Exploring a minibinder's interface with a SUKH-4 family immunity protein

The target is a SUKH-4 family immunity protein, or possibly one domain of it, from an unclassified Streptomyces. The binder is a 64-residue minibinder with three helices. All structures and binding effects described here come from computation, and none has been measured in a laboratory.

Target sequence: MARTVPGQEVHVRREARQAQGPPEACRSWLRVGYFPTAIAALNPADGRIYEFSHDGDGNPVLIHRNVESLVRSLIVLKKFCEEREENEDLDPQELRRRIEAFDDLPFAVERSEWNRMYEEIVDGIF

Starting design: MDELEEIIEKAEDFLEKLDEGEKKLKEFFESFVKVLLEQLRQNPSSPHVKRLVRIFKEFIEEER

Computed backbone of the complex, before any changes:
Amino acid sequence: MARTVPGQEVHVRREARQAQGPPEACRSWLRVGYFPTAIAALNPADGRIYEFSHDGDGNPVLIHRNVESLVRSLIVLKKFCEEREENEDLDPQELRRRIEAFDDLPFAVERSEWNRMYEEIVDGIF
Amino acid sequence: MDELEEIIEKAEDFLEKLDEGEKKLKEFFESFVKVLLEQLRQNPSSPHVKRLVRIFKEFIEEER
């Protein structure tokens, strides 16, 4: 399997991200968290939350209306995971429906971390 | 009493009590708590940081 060289791939990704830095328009943004493959940051000009993917082209992806949406979504995820421990038949779409009740953005962009997590839950690998 | 120090203590307690549920869930919360603490130290006057802290504190109090 030549798909990855774990030590070198991880090392290169960290160095490349730190060495490149964010686009000039995003330098003042506030980092607010880490997803497995992206950094979440707040744009102070509009109060919205964006992600910057390790594998992306450096362009921010809009994923939450505001900080409240981000925190509520994480709470929903926590509660969803707790419910799945007690009910293995809990429909993964329930996670998506609960978040979309207050914010359409997390699942609007196909490549978002929220869609990636959803697909992993559906595939049983989350 | 230093309110910043109180928030740090509560966040660290929350992380210690976070169960073995899904490993990715734990990683997400650990990431956000670590960044929250970093932001409190570096940008304590930011209205965005203050809002994030308030919302997270309310979550901890309601869920635990």
């Amino acid at each position: 399997m030549a798909r990855t060289v774990p030590g070198q791939e991880v090392h290169v990704r960290r160095e490349a991200r730190q060495a490149q830095g964010p686009p000039e328009a995003c330098r003042s943004w506030l980092r607010v968290g880490y997803f497995p493959t992206a950094i979440a940051a707040l744009n102070p000009a509009d109060g919205r939350i964006y992600e910057f993917s390790h594998d992306g082209d450096g362009n921010p992806v809009l994923i939450h209306r505001n900080v409240e949406s981000l925190v509520r979504s994480l709470i929903v995820l926590k509660k969803f995971c707790e419910e799945r421990e007690e009910n293995e038949d809990l429909d993964p779409q329930e996670l998506r429906r609960r978040i979309e009740a207050f914010d359409d953005l997390p699942f609007a962009v196909e490549r978002s971390e929220w869609n990636r997590m959803y697909e992993e839950i559906v595939d049983g690998i989350f | 009493m230093d309110e910043l120090e109180e928030i740090i203590e509560k966040a660290e307690d929350f992380l210690e009590k976070l169960d073995e549920g899904e490993k990715k869930l734990k990683e997400f919360f650990e990431s956000f708590v670590k960044v929250l603490l970093e932001q409190l130290r570096q940008n304590p006057s930011s209205p965005h940081v203050k809002r994030l802290v308030r919302i997270f504190k309310e979550f901890i109090e309601e869920e635990r």

In the starting model, the binder's second helix lies across the target's Arg31 to Phe35 stretch and reaches Leu70, Leu74, Leu77 and Lys78 on a neighboring helix. The binder's third helix meets that same target helix around Val67, Val71 and Ile75, while its first helix touches Lys78. Each variant below is compared with the parent sequence, meaning the best design up to that point.

1. What happens when the binder's serine 46 goes to threonine and arginine 51 to tyrosine? Result: The predicted effect is negative, and the parent sequence stays. Ser46, in a loop, only grazes the target's Leu30, whereas Arg51, on the third helix, forms a salt bridge with the target's Glu68. The variant has no reliable modelled pose. Losing the charge pair is a plausible cause, but the two replacements cannot be separated.

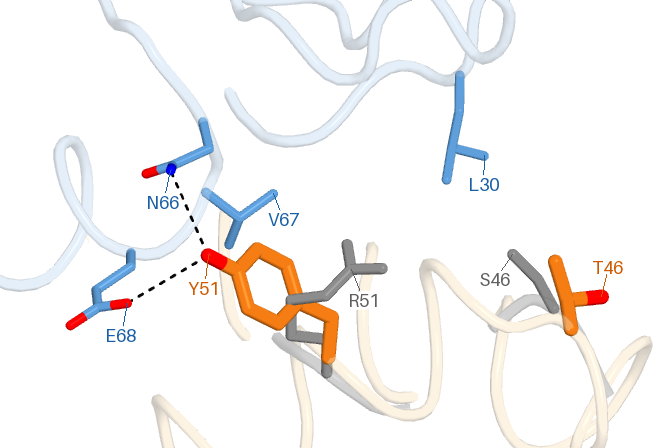
Arginine 51 to tyrosine and serine 46 to threonine near the target's Leu30 and Glu68, with old side chains gray, new ones orange and target residues blue, as in all close-ups. Here and below, any dashes link polar atoms that lie close in one sampled model; the text goes by what most predictions agree on, which may be fewer bonds.

2. How about phenylalanine 29 to tyrosine, together with phenylalanine 59 to leucine? Result: The predicted effect is positive, and this variant becomes the parent sequence. On the second helix, Tyr29 keeps the old ring's packing against the target's Leu74 and Lys78. On the third, the smaller Leu59 holds the target's Ile75 but lets go of Lys78. Among other shifts, binder Ser31 gains a backbone-to-backbone hydrogen bond with target Tyr34, and binder Leu36 reaches target Val32. The second helix may be seating better, though neither replacement can take the credit alone.

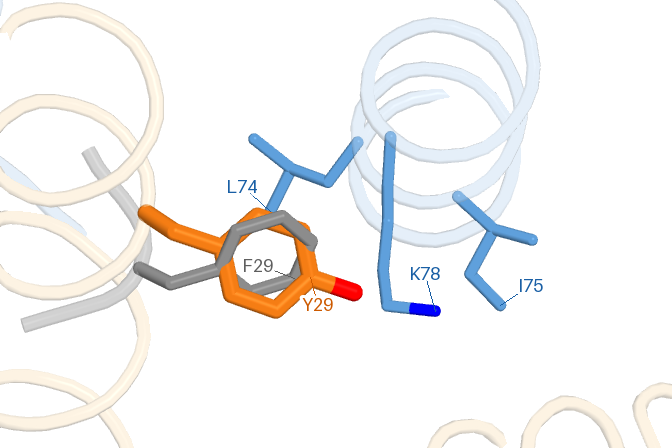
Phenylalanine 29 to tyrosine beside the target's Leu74, Ile75 and Lys78.

3. What does phenylalanine 32 to glutamine do? Result: The predicted effect is strongly negative, so the replacement is dropped. Phe32 sits midway along the second helix, against the target's Val32 to Phe35 stretch, Ala40, Leu70 and Leu74. With glutamine, no dependable pose emerges. A flexible polar amide is probably a poor filling for this largely hydrophobic pocket.

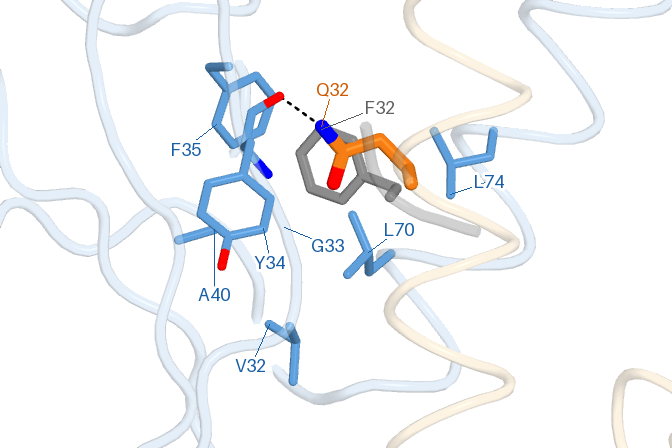
Phenylalanine 32 to glutamine among the target's Val32, Phe35, Leu70 and Leu74.

4. And phenylalanine 32 to tyrosine? Result: This replacement has a negative predicted effect and is not kept. The ring that packs against the target's Phe35, Leu70 and Leu74 gains only a hydroxyl, yet the binder's placement becomes uncertain. The pocket may lack room for that group, or a hydrogen-bonding partner for it.

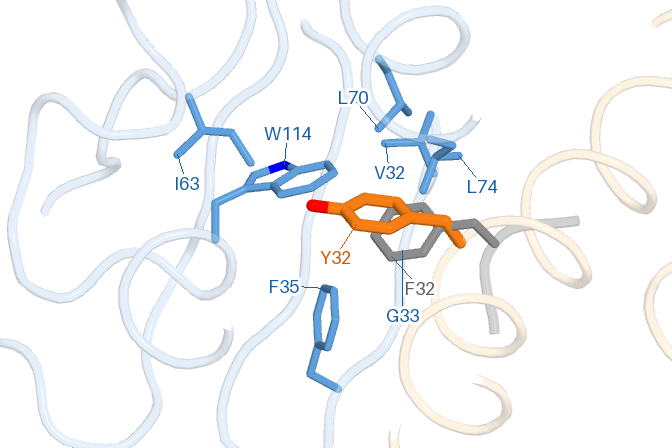
Phenylalanine 32 to tyrosine near the target's Phe35, Leu70, Leu74 and Trp114.

5. What comes of serine 31 to methionine? Result: The predicted effect is negative, leaving the parent sequence unchanged. Both residues, on the second helix, pack against the target's Tyr34 and share a backbone hydrogen bond with it. Methionine cannot make serine's additional hydrogen bond to that backbone, and binder Leu59 also slips off target Ile75. These losses may outweigh a new salt bridge from binder Glu22 to target Arg84.

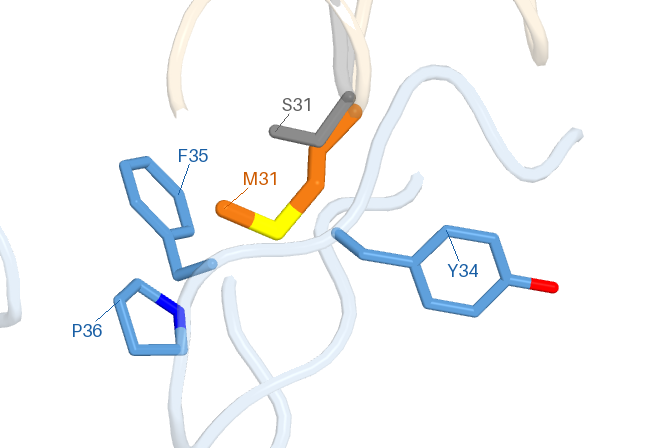
Serine 31 to methionine next to the target's Tyr34, Phe35 and Pro36.

6. Does lysine 24 to phenylalanine make a difference? Result: The predicted effect is about neutral, and the parent sequence stands. In the loop before the second helix, Lys24 forms a salt bridge with the target's Glu120 and rests on Phe126. Phenylalanine keeps the Phe126 contact and exchanges the bridge for packing on Met117, apparently an even trade.

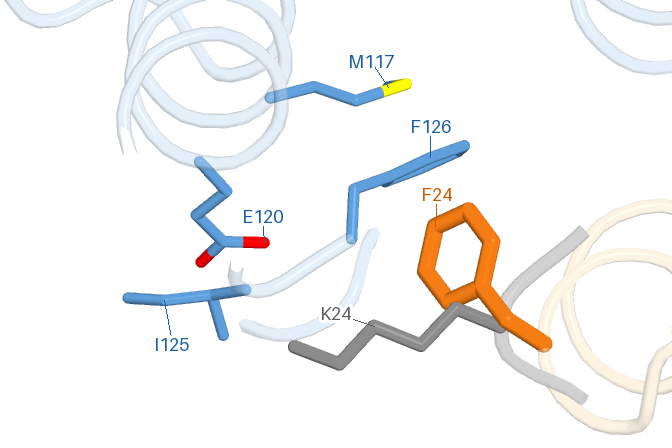
Lysine 24 to phenylalanine near the target's Met117, Glu120 and Phe126.

7. What about serine 31 to lysine? Result: A positive predicted effect makes this the new parent sequence. Lys31 retains the packing and backbone-to-backbone bond with the target's Tyr34, and binder Arg51 picks up target Asn66. Like methionine, lysine gives up serine's extra hydrogen bond, so that loss alone cannot explain the methionine outcome. Lysine's charged tip may suit a partly exposed site better, but the contacts do not settle it.

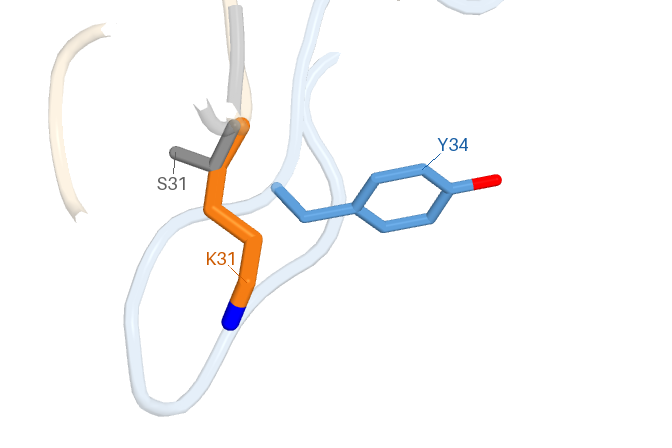
Serine 31 to lysine beside the target's Tyr34.

8. How does histidine 48 to tyrosine fare? Result: Its predicted effect is negative, and histidine stays. His48, early in the third helix, packs against the target's Leu42 and Pro44 and hydrogen bonds to the Pro44 backbone. Tyrosine does the same and reaches Gly47, but binder Arg51 loses target Asn66. The larger ring may nudge the helix out of position.

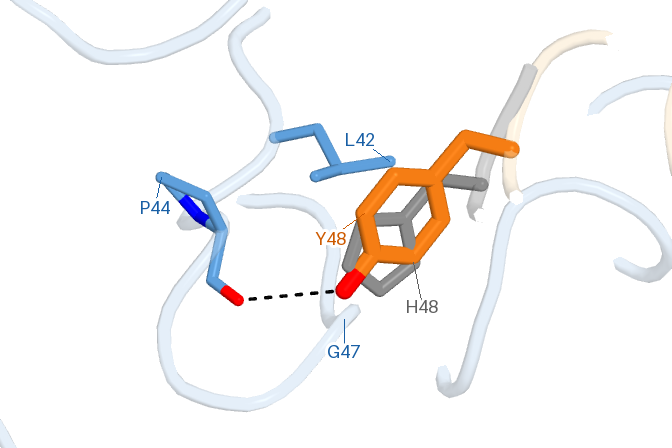
Histidine 48 to tyrosine by the target's Leu42, Pro44 and Gly47.

9. What follows from glutamine 39 to alanine combined with leucine 59 to glutamine? Result: The pair has a strongly negative predicted effect and is discarded. Gln39, on the second helix, touches the target's Leu30 and hydrogen bonds to the Arg31 backbone, a bond alanine's side chain cannot make. Meanwhile, position 59 turns polar where leucine rested on the target's Ile75. The model finds no convincing pose, and either replacement or both could be responsible.

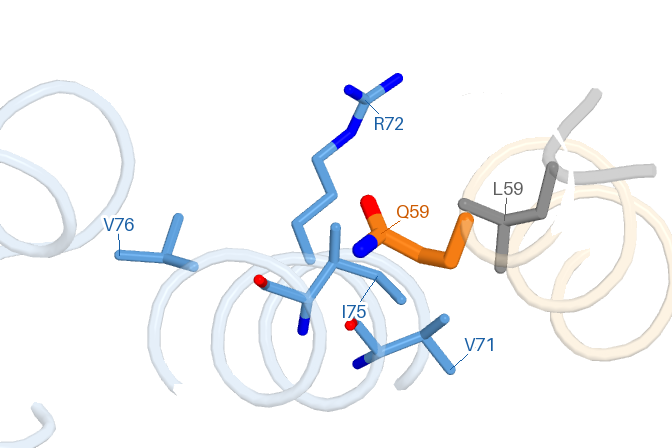
Leucine 59 to glutamine near the target's Val71 and Ile75, with the variant laid onto the earlier design's pose.

10. What is the effect of lysine 31 to isoleucine? Result: It is predicted to be strongly negative, so lysine remains. Lys31 lies against the target's Tyr34 with their backbones hydrogen bonded, whereas the isoleucine variant cannot be placed with confidence. A side chain that branches right beside the backbone may obstruct such a close approach.

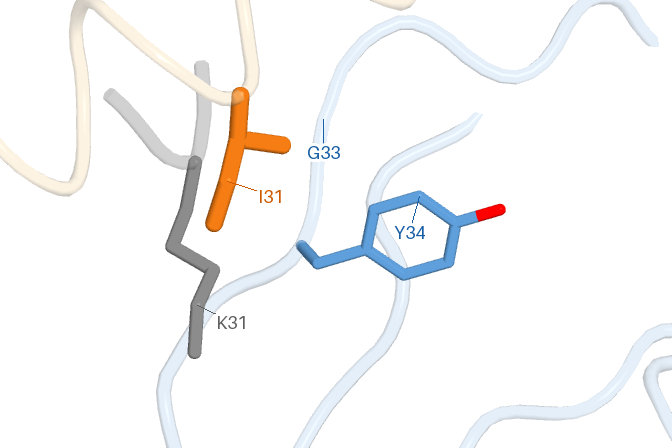
Lysine 31 to isoleucine beside the target's Gly33 and Tyr34.

11. Does leucine 40 to isoleucine change anything? Result: The predicted effect is positive, and the replacement joins the parent sequence. Neither residue at this second-helix position touches the target consistently, so the contacts offer no explanation. Packing within the binder is one possibility.

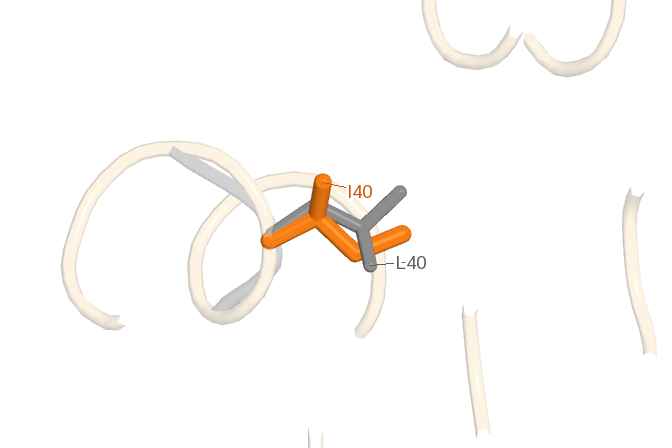
Leucine 40 to isoleucine, with no target residue close enough to draw.

12. What happens with lysine 24 to proline? Result: The predicted effect is strongly positive, giving a new parent sequence. Proline gives up lysine's contacts with the target's Glu120 and Phe126 and makes no steady ones itself. Instead, binder Lys23 packs on Phe126, and binder Tyr29 hydrogen bonds to the backbone of target Lys78. Binder Glu22 loses its bridge to target Arg84 but escapes the like charge of target Glu85, and binder Leu25 leaves target Leu77. Proline restricts the backbone and may hold the loop in a favorable shape, which phenylalanine would not do.

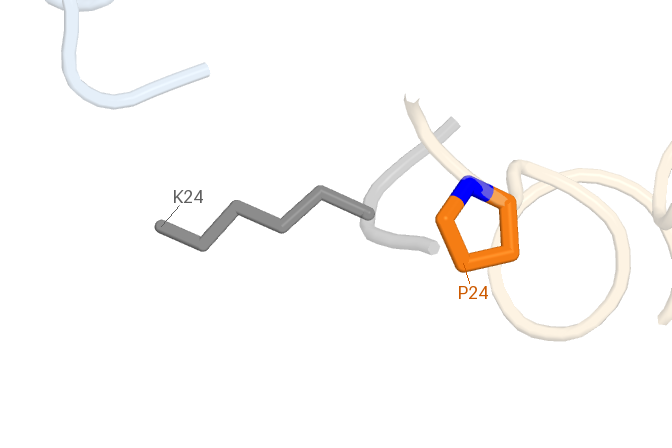
Lysine 24 to proline, with the old binder laid onto the new pose and no target residue close enough to draw.

13. How about isoleucine 7 to valine? Result: The predicted effect is strongly negative, and isoleucine is retained. Neither residue has a lasting target contact from this spot on the first helix. Even so, binder Lys23 leaves target Phe126 and binder Glu22 again approaches target Glu85, although some packing is gained elsewhere. Removing a methyl group may loosen the binder's core enough to shift the loop.

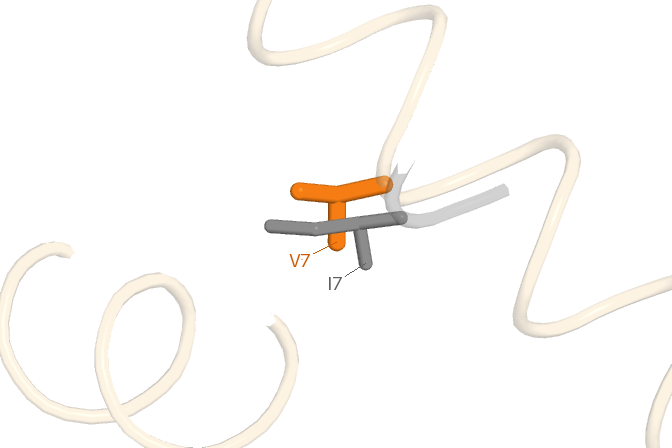
Isoleucine 7 to valine, with no target residue near enough to show.

14. What does glutamate 63 to phenylalanine bring? Result: The parent sequence stays, as the predicted effect is strongly negative. Glu63, at the end of the third helix, paired with the target's Lys79 in the starting design but has no steady contact by now. With phenylalanine there is no trustworthy pose. The contacts leave this unexplained, though a hydrophobic ring may be ill suited to such charged surroundings.

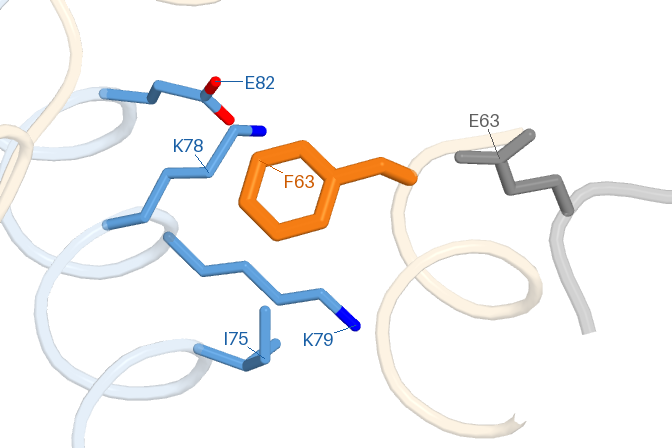
Glutamate 63 to phenylalanine near the target's Lys78, Lys79 and Glu82, with the variant laid onto the earlier design's pose.

15. How does arginine 51 to lysine compare? Result: This replacement has a strongly negative predicted effect and is set aside. Arg51 packs on the target's Asn66 and Val67 and bridges to Glu68, while lysine keeps only Val67. Binder Lys23 also loses target Phe126. Charge alone seems insufficient here, and arginine's longer reach and broad guanidinium group probably matter.

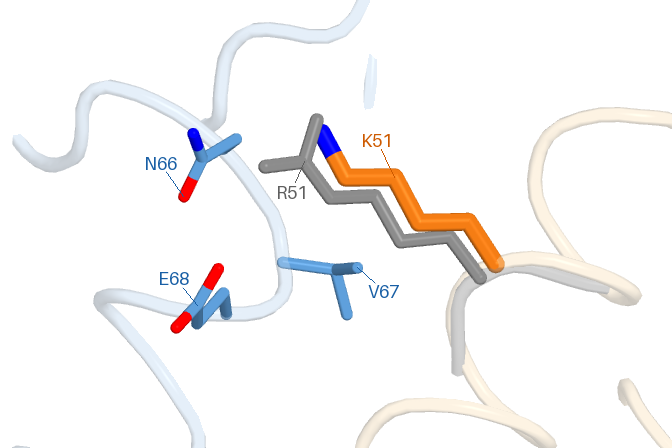
Arginine 51 to lysine beside the target's Asn66, Val67 and Glu68.

16. What does phenylalanine 32 to glutamine do in the current parent sequence? Result: Again the predicted effect is strongly negative, and phenylalanine stays. This time a pose is available. Gln32 touches the target's Leu74 and hydrogen bonds to the Tyr34 backbone, but the ring's packing on Gly33, Phe35 and Leu70 is gone. Binder Lys31 loses its backbone bond to Tyr34, and binder Lys23 leaves target Phe126. The new polar contact appears to be poor compensation for an underfilled pocket.

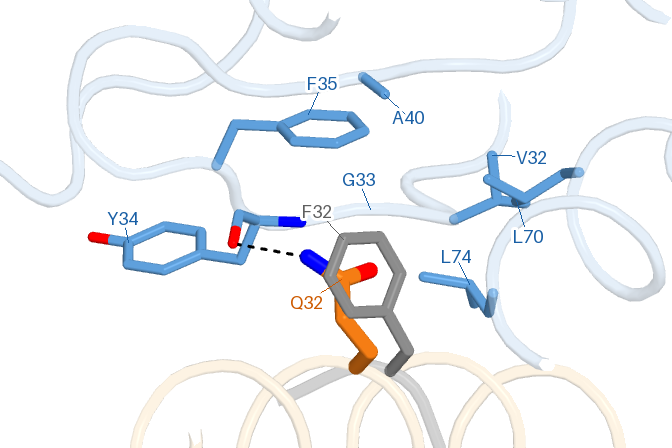
Phenylalanine 32 to glutamine amid the target's Gly33, Tyr34, Phe35, Leu70 and Leu74.

17. What if phenylalanine 32 to glutamine comes with asparagine 43 to histidine? Result: Together they have a strongly negative predicted effect, and neither is kept. In the loop after the second helix, His43 packs on the target's Leu30, which asparagine only brushes. Gln32 contacts the target's Tyr34 and Leu74 but again misses Phe35 and Leu70, and binder Lys31 again loses its backbone bond. Since glutamine alone also fares badly, it is the likely cause.

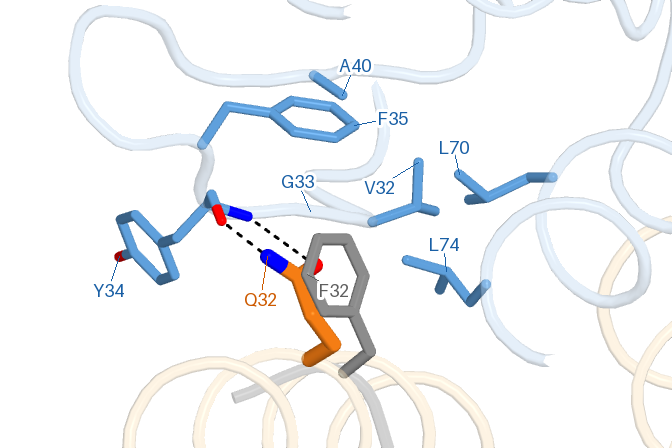
Phenylalanine 32 to glutamine near the target's Tyr34, Phe35, Leu70 and Leu74.

The best design overall is variant 12, predicted to be far better than the start, with a confidently modelled interface. It carries lysine 24 to proline, phenylalanine 29 to tyrosine, serine 31 to lysine, leucine 40 to isoleucine and phenylalanine 59 to leucine.

Final design: MDELEEIIEKAEDFLEKLDEGEKPLKEFYEKFVKVLLEQIRQNPSSPHVKRLVRIFKELIEEER

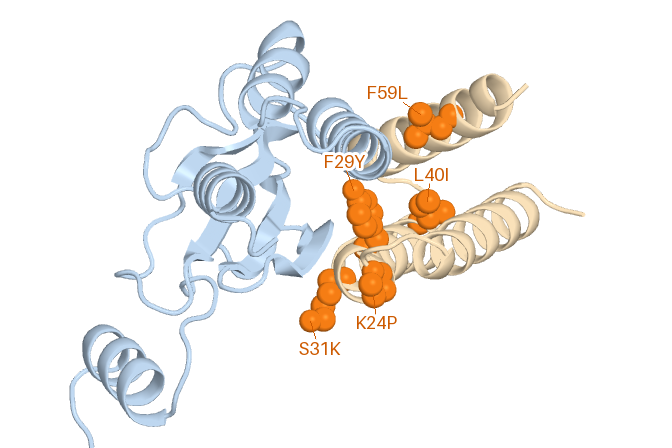
The whole final complex, with the target pale blue, the binder pale orange and side chains that differ from the start shown as orange spheres.

What does this target want from a binder? The predictions favor phenylalanine at binder position 32, filling the pocket lined by the target's Phe35, Leu70 and Leu74. Beside it, lysine is the best residue tried at position 31, where the backbone bonds to the target's Tyr34. On the third helix, they favor Arg51 paired with the target's Glu68, and the compact His48 by the target's Pro44. The binder's Tyr29, Gln39 and Leu59 supply hydrogen bonds or hydrophobic packing, though none was tested alone. Pro24, Ile7 and Ile40 are preferred without steady target contact, perhaps because they shape the binder itself.

The predictions argue against polar groups at binder position 32, methionine or isoleucine at 31, tyrosine at 48 and phenylalanine at 63. They also warn against two seemingly mild replacements, lysine at 51 and valine at 7.